Designing an antibody Fv against a Pseudonocardia NTF2 family protein

A lysine stands at the end of a helix, its positive charge close to a glutamate and an aspartate. It belongs to our target, a nuclear transport factor 2 family protein from Pseudonocardia. Every structure and binding outcome here comes from computational prediction, and none has been measured.

Target sequence: MTDIQAFADRYVAIWNEADPATRRAAVDELWAPDATEYTDTREHRGHAALRERVRSSHDELVADKGYRFHRDGPAHGHHGTVAFRAVMRPAAGGDVEWSALIVARLDDEGRIREDHQFALAP

Starting Fv: VH: DVKLVESGGGLVKLGGSLKLSCAASGFDLFNITESWVRQTPEKRLELVATIKLQGGKIYHPDTMKGRFTISRDNAKNTLYLQMSSLKSEDTALYYCARFLHLFKHADSYWGQGTTLTVSS VL: DVVMTQTPLSLPVSLGDPASISCRSSQSLVDSKGNNLLHWYLQKPGQSPKLLIYKASNRSSGVPDKFSGSGSGTDFTLKISRVEAEDQGVYFCSQNSDSSITFGGGTKLEIK

The two are predicted to dock like this:
């Protein structure tokens, strides 16, 4: 793991990326081809599912409702695992309306094998 | 976008039982509740039951308690309504709906509904 | 439960005229953040309900500005500045919290 702060920033940035082709490419670079993301209610396995998962959240929250995601505080990591918090707030200003703890397990190439998104109260 | 597809409606005799399903796909967030809302033949909308996606907390209006059970299979992203002791007033179009609750926004997503007819 | 009283129940309107629908709740709908948790839906013939106005006065995405909501506390109004054929259907007000939803009785808007 070379720079866990940069990894966490790349993770968060993908959700804010407005260009669909750039966003899809970022998904393919960030997650391993057989990776799984676990949310509180679902799992998303493989690039096709992850692209759709990221697209739908971006379109509903960022594009339509004007929210933006940010890393909240430093990332922490050891043994190929990175943990950090992400928050969502209106781009125009306002309180945090959603937050999560992200825990990502990386492969030897620094790509996500699996990650968990634990939603927290804002 | 959110897609909600209800199934399992049909014709049932008084006192009978039926289980409705709602398959969901697309966007979700922990601030979403999923609900069964029915539309009577008189076109009135009534909440039947609600479940929060995170934590699974359930609400039934007092008028619905005891006969209807909402549940969810998170792995299948599918909402259920188990109905028992059916009465003629339960005849309705049953919608699956999701409600998004944010500080500055709200939204809703509805299926097309599945019809329950209770006959004597 | 919160009771939502909607008037009128039937609203015949000439094409191009304004329309107004009233909704009253049995208790205040103001939340701890100062939001009015009152929403308006339109159900066009043969369709599912669709959100028009959320939190009393905010238009949902894609909703034309001829629709406006106002009011606070217990008394709310939906206005349509110029009614067109595609505006026909049943309008519902609703209170909606994390755990509770109740709907008004509906207002059927028709071109006469």
């Amino acid at each position: 793991m070379t720079d866990i702060q940069a990894f966490a920033d790349r993770y968060v940035a993908i959700w804010n990326e407005a260009d669909p082709a750039t966003r899809r490419a970022a998904v393919d670079e960030l997650w391993a081809p057989d990776a799984t993301e676990y949310t509180d209610t679902r799992e998303h396995r493989g690039h096709a599912a992850l692209r759709e998962r990221v697209r739908s959240s971006h379109d509903e929250l960022v594009a339509d409702k004007g929210y933006r995601f940010h890393r909240d505080g430093p990332a922490h990591g050891h043994h190929g695992t990175v943990a950090f918090r992400a928050v969502m707030r209106p781009a125009a200003g306002g309180d945090v309306e959603w937050s999560a703890l992200i825990v990502a397990r990386l492969d030897d190439e620094g790509r996500i094998r699996e990650d968990h998104q634990f939603a927290l109260a804002p | 976008d959110v897609k909600l597809v209800e199934s399992g409606g049909g014709l049932v005799k008084l006192g009978g039982s039926l289980k409705l399903s709602c398959a969901a796909s697309g966007f979700d967030l922990f601030n979403i509740t999923e609900s069964w809302v029915r539309q009577t033949p008189e076109k009135r909308l009534e909440l039947v039951a609600t479940i929060k996606l995170q934590g699974g907390k359930i609400y039934h209006p007092d008028t619905m308690k005891g006969r209807f059970t909402i549940s969810r299979d998170n792995a299948k992203n599918t909402l259920y309504l188990q109905m028992s002791s059916l009465k003629s007033e339960d005849t309705a179009l049953y919608y699956c709906a999701r409600f998004l609750h944010l500080f500055k926004h709200a939204d809703s997503y509805w299926g097309q509904g599945t019809t329950l007819t209770v006959s004597s | 439960d919160v009771v939502m009283t909607q008037t009128p129940l039937s609203l015949p309107v000439s094409l191009g005229d304004p329309a107004s629908i009233s909704c009253r709740s049995s208790q205040s709908l103001v939340d701890s953040k100062g939001n009015n948790l009152l929403h308006w839906y339109l159900q066009k013939p043969g369709q599912s309900p669709k959100l028009l106005i959320y939190k009393a006065s905010n238009r949902s995405s894609g909703v034309p500005d001829k629709f406006s909501g106002s009011g606070s506390g217990t008394d709310f109004t939906l206005k349509i500045s110029r009614v067109e054929a595609e505006d026909q259907g049943v309008y519902f007000c609703s209170q909606n919290s994390d755990s509770s939803i109740t709907f008004g009785g509906g207002t059927k808007l028709e071109i006469k």

HC and LC mark the binder's heavy and light chains, each numbered sequentially. At the outset, HC CDR1 lies against the target's helix and its Trp98, HC CDR2 reaches target Asp40, and HC CDR3 meets target Glu97 and that lysine, Lys65.

Round 1. What happens if we change HC tyrosine 109 to glycine, in CDR3?

Prediction: The modelled interface deteriorates sharply from the start. The tyrosine lies against target Glu60 and hydrogen bonds to it, whereas the glycine variant cannot be placed reliably. Losing the ring and loosening the backbone may both contribute.

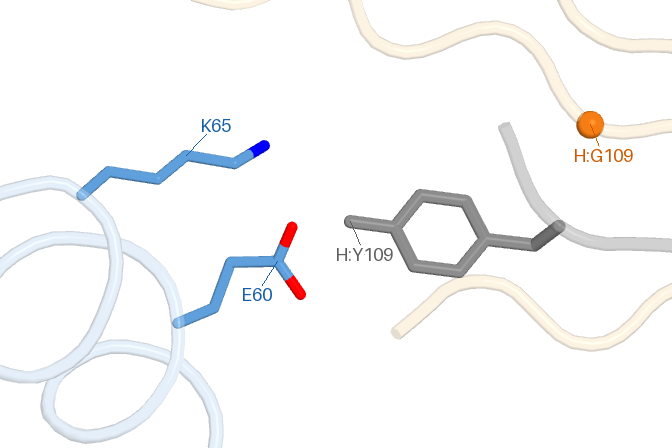
HC tyrosine 109 (gray) to glycine (orange), with target Glu60 and Lys65 in blue. In every panel, a dashed line is a polar contact in that particular model; only those that persist from model to model count as bonds in the text.

Round 2. How about HC phenylalanine 27 to arginine, in CDR1?

Prediction: This is expected to be a much weaker binder. Phenylalanine rests along the target helix at Ser56, Ser57, Glu60 and Leu61. Arginine yields no trustworthy arrangement, perhaps because this patch prefers a nonpolar partner.

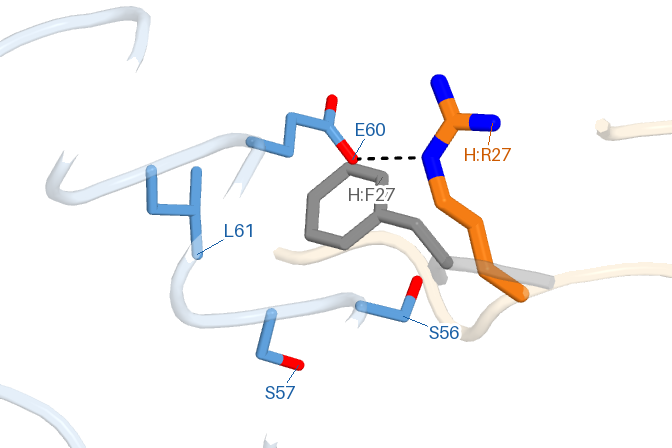
HC phenylalanine 27 to arginine, with target Ser56, Ser57, Glu60 and Leu61.

Round 3. Next door, what does HC glycine 26 to proline do?

Prediction: The predicted effect is strongly negative. Glycine only grazes target Arg42 and Ser56. Proline settles against Arg42, but HC Phe27 leaves target Ser56 and Ser57, and HC Asp1 loses its backbone hydrogen bond to target Glu60. The rigid ring probably distorts the loop.

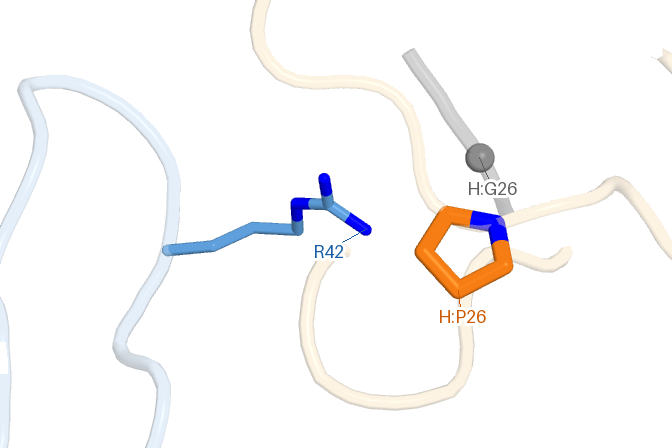
HC glycine 26 to proline, beside target Arg42.

Round 4. What if we combine HC aspartate 28 to glutamate, HC phenylalanine 103 to methionine and HC tyrosine 109 to proline?

Prediction: Together they are expected to reduce affinity greatly. Beforehand, HC Asp28 engages target Thr41 and Arg42, HC Phe103 meets target Glu97, and HC Tyr109 holds target Glu60. Afterwards the docking is uncertain. Round 1 makes the missing tyrosine a suspect, but the changes cannot be judged separately.

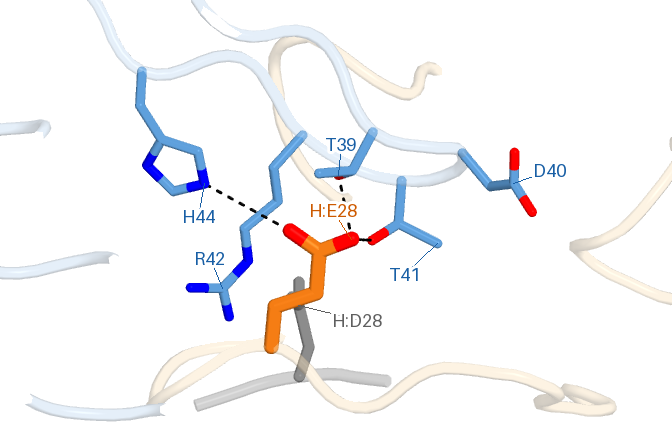
HC aspartate 28 to glutamate, with target Thr39, Asp40, Thr41, Arg42 and His44.

Round 5. Where does HC aspartate 107 to glutamine, in CDR3, take us?

Prediction: The modelled interface deteriorates badly. Aspartate forms a salt bridge with target Lys65 while sitting near the like charges of Glu60 and Asp64. Neutral glutamine gives no dependable binding geometry, suggesting that the bridge outweighs the repulsion.

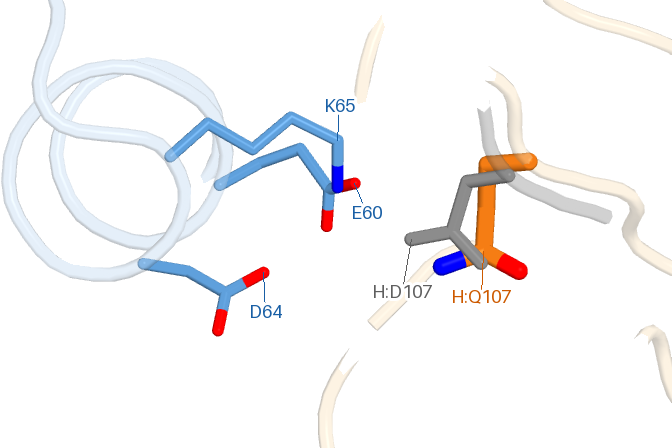
HC aspartate 107 to glutamine, with target Glu60, Asp64 and Lys65.

Round 6. What would you expect from HC glutamine 54 to lysine, in CDR2?

Prediction: The change is expected to enhance affinity, and this design replaces the start as the running best. Glutamine hydrogen bonds to target Asp40 and the backbone of Ala119. Lysine keeps the backbone bond and forms a salt bridge with Asp40, so complementary charge is the likely benefit.

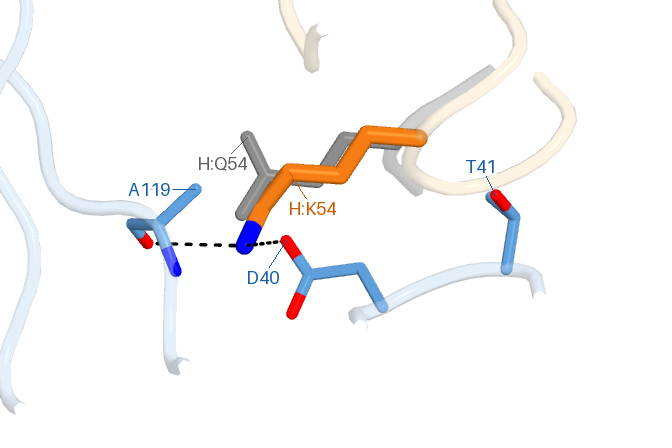
HC glutamine 54 to lysine, with target Asp40, Thr41 and Ala119.

Round 7. And from HC leucine 100 to arginine, in CDR3?

Prediction: We expect a far weaker binder than the running best. Leucine leans on target Lys65, whose long hydrocarbon stem can suit a nonpolar neighbour. With arginine the complex is poorly defined, possibly through crowding or repulsion between positive charges.

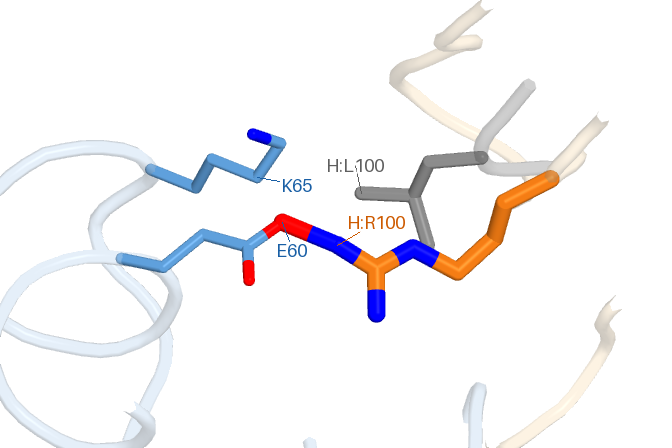
HC leucine 100 to arginine, with target Glu60 and Lys65.

Round 8. How does HC asparagine 31 to threonine fare in CDR1?

Prediction: The predicted effect is large and negative. Asparagine merely brushes target Glu97, yet the threonine variant finds no convincing placement. So faint a contact does not explain the result.

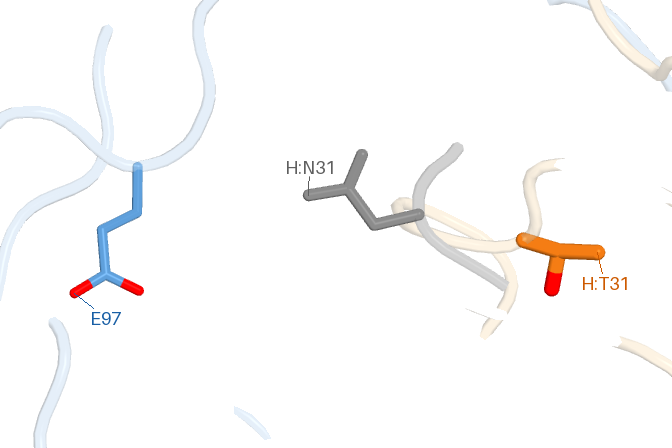
HC asparagine 31 to threonine, near target Glu97.

Round 9. Back in CDR2, what about HC lysine 54 to serine?

Prediction: The modelled interface deteriorates, so lysine stays. Serine hydrogen bonds to target Asp40 but gives up the salt bridge and the bond to the Ala119 backbone. Comparing glutamine, lysine and serine suggests that both reach and charge help.

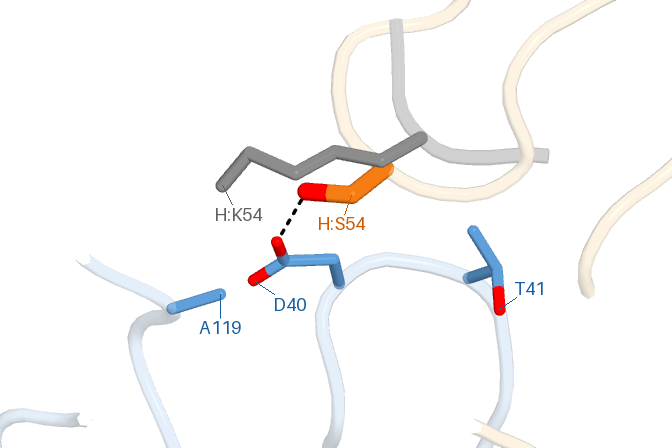
HC lysine 54 to serine, with target Asp40, Thr41 and Ala119.

Round 10. What if we combine HC phenylalanine 30 to isoleucine, HC phenylalanine 103 to arginine and LC asparagine 35 to tyrosine?

Prediction: This is expected to be a stronger binder, and all three changes join the running best. HC Ile30 keeps the phenylalanine's contact with target Ala119 and trades Trp98 for Asp40. HC Arg103 retains the packing and backbone hydrogen bond with target Glu97 and adds a salt bridge to Asp95, a plausible match for this acidic stretch. LC position 35, in CDR1, has no lasting target contact either way.

Meanwhile, HC Asp28 picks up target Thr39, His44 and Arg53, and HC Asp1 releases target Arg55 and Glu60. No single change can claim the gain.

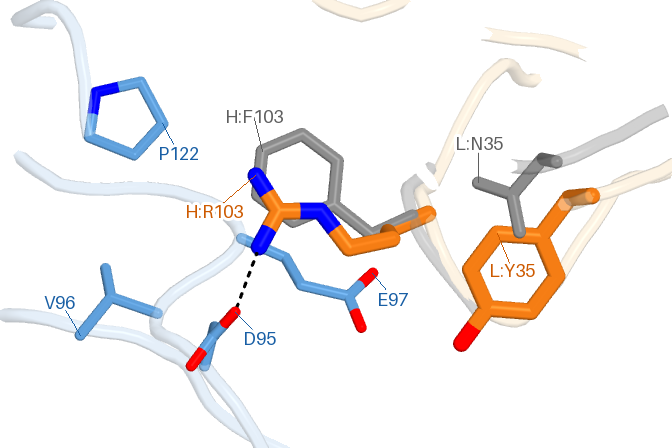
HC phenylalanine 103 to arginine and LC asparagine 35 to tyrosine, with target Asp95, Val96, Glu97 and Pro122.

Round 11. What follows from HC phenylalanine 27 to leucine?

Prediction: The predicted effect is about neutral, and the running best keeps phenylalanine. Leucine still covers target Ser57 and Glu60, exchanging Ser56 for Leu61. Elsewhere, HC Asp1 regains its salt bridge with target Arg55 as HC Lys54 loses its own with target Asp40. Set beside round 2, this suggests that nonpolar bulk matters more than aromaticity.

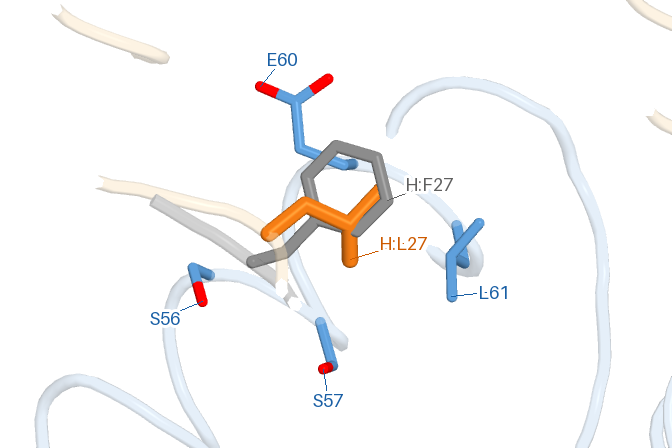
HC phenylalanine 27 to leucine, with target Ser56, Ser57, Glu60 and Leu61.

Round 12. How about HC aspartate 107 to proline?

Prediction: It is expected to reduce affinity steeply. Proline only skims target Glu60 and Lys65. The salt bridge disappears, and HC Leu100 also loses its hold on that lysine. As with glutamine, the missing negative charge is a likely cause.

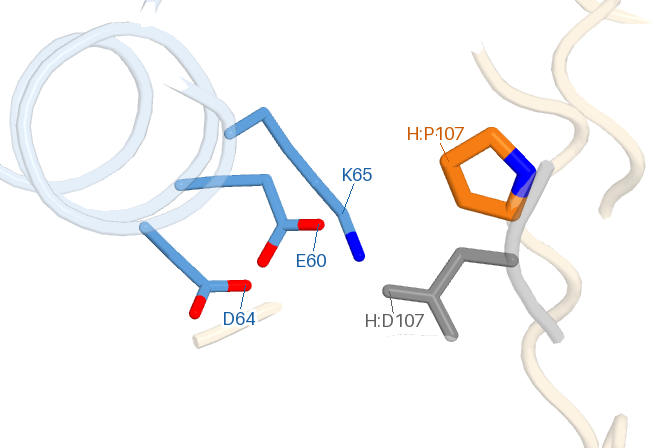
HC aspartate 107 to proline, with target Glu60, Asp64 and Lys65.

Round 13. What does LC serine 60 to asparagine do, in CDR2?

Prediction: The modelled interface improves, and the running best takes up the change. Neither residue touches the target consistently. Elsewhere, HC Asn31 gains a hydrogen bond to the backbone of target Glu97, while HC Lys54 loses its packing and salt bridge with target Asp40. These shifts leave the gain without a clear explanation.

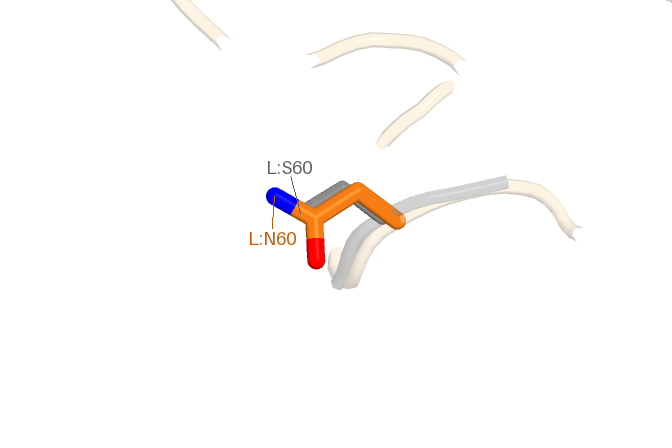
LC serine 60 to asparagine, with no target residue near enough to show.

Round 14. How does HC aspartate 28 to serine fare?

Prediction: A much weaker binder is expected. By now the aspartate hydrogen bonds to target Thr39 and His44, rests against Arg42, and makes a backbone hydrogen bond with Arg53. Serine touches target Ser57 instead, the binder shifts, and HC Phe27 and Leu29 lose helix contacts. The carboxylate seems to anchor the loop among basic residues.

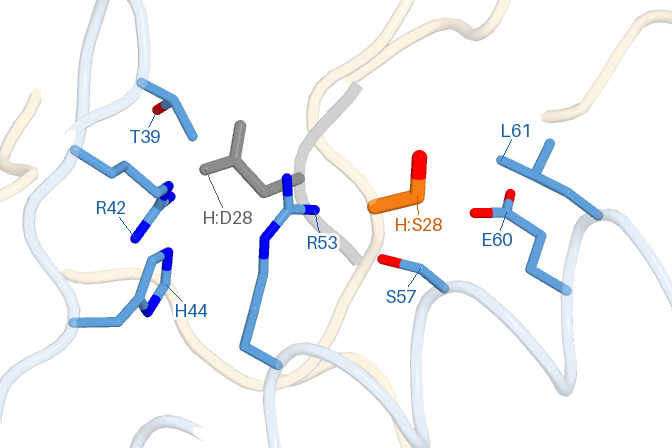
HC aspartate 28 to serine, with target residues including Thr39, Arg42, His44, Arg53 and Ser57.

Round 15. What would you expect from HC leucine 100 to glutamate?

Prediction: The predicted effect is heavily negative. Packing against target Lys65 gives way to a close approach to the like charge of Glu60, and HC Asp28 loses interactions with target Arg42, His44 and Arg53. Since arginine also fares poorly, this position appears to prefer an uncharged, greasy side chain.

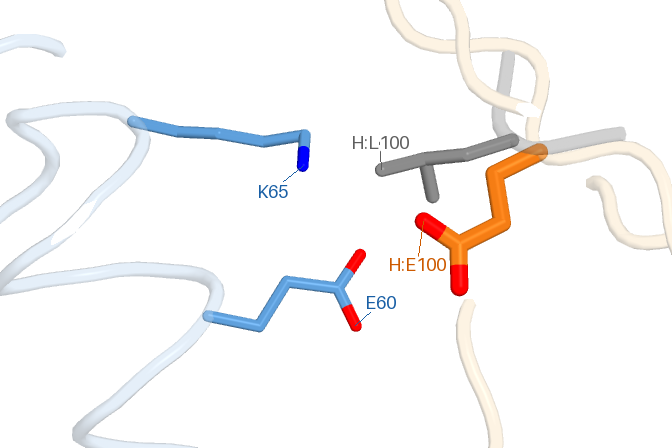
HC leucine 100 to glutamate, with target Glu60 and Lys65.

The best design overall comes from round 13 and is expected to be a far stronger binder than the start. It carries HC Ile30, Lys54 and Arg103 with LC Tyr35 and Asn60, and its interface is modelled with confidence.

Final Fv: VH: DVKLVESGGGLVKLGGSLKLSCAASGFDLINITESWVRQTPEKRLELVATIKLKGGKIYHPDTMKGRFTISRDNAKNTLYLQMSSLKSEDTALYYCARFLHLRKHADSYWGQGTTLTVSS VL: DVVMTQTPLSLPVSLGDPASISCRSSQSLVDSKGYNLLHWYLQKPGQSPKLLIYKASNRNSGVPDKFSGSGSGTDFTLKISRVEAEDQGVYFCSQNSDSSITFGGGTKLEIK

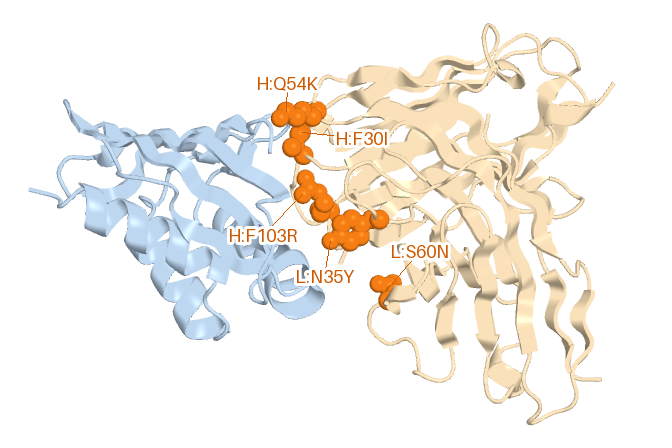
The whole final complex, with the target pale blue, the binder pale orange and side chains that differ from the start as orange spheres.

So what does this target want? The predictions favor an interface carried by HC CDR1 and CDR3. Around target Lys65 and Glu60, they prefer nonpolar HC Leu100, acidic HC Asp107 and the hydrogen-bonding ring of HC Tyr109. Along the helix, HC position 27 takes phenylalanine or leucine, while HC Asp28 suits the polar, basic patch around target Arg42 and His44.

Lysine is the preferred residue tried at HC position 54, although it ends up bonding to the backbone of target Leu120 rather than to Asp40. HC Arg103 complements target Asp95, but is supported only as part of a combination. The predictions argue against charge at HC position 100, arginine at HC 27, proline at HC 26 and threonine at HC 31, and against giving up HC Tyr109 or the aspartates at HC 28 and 107.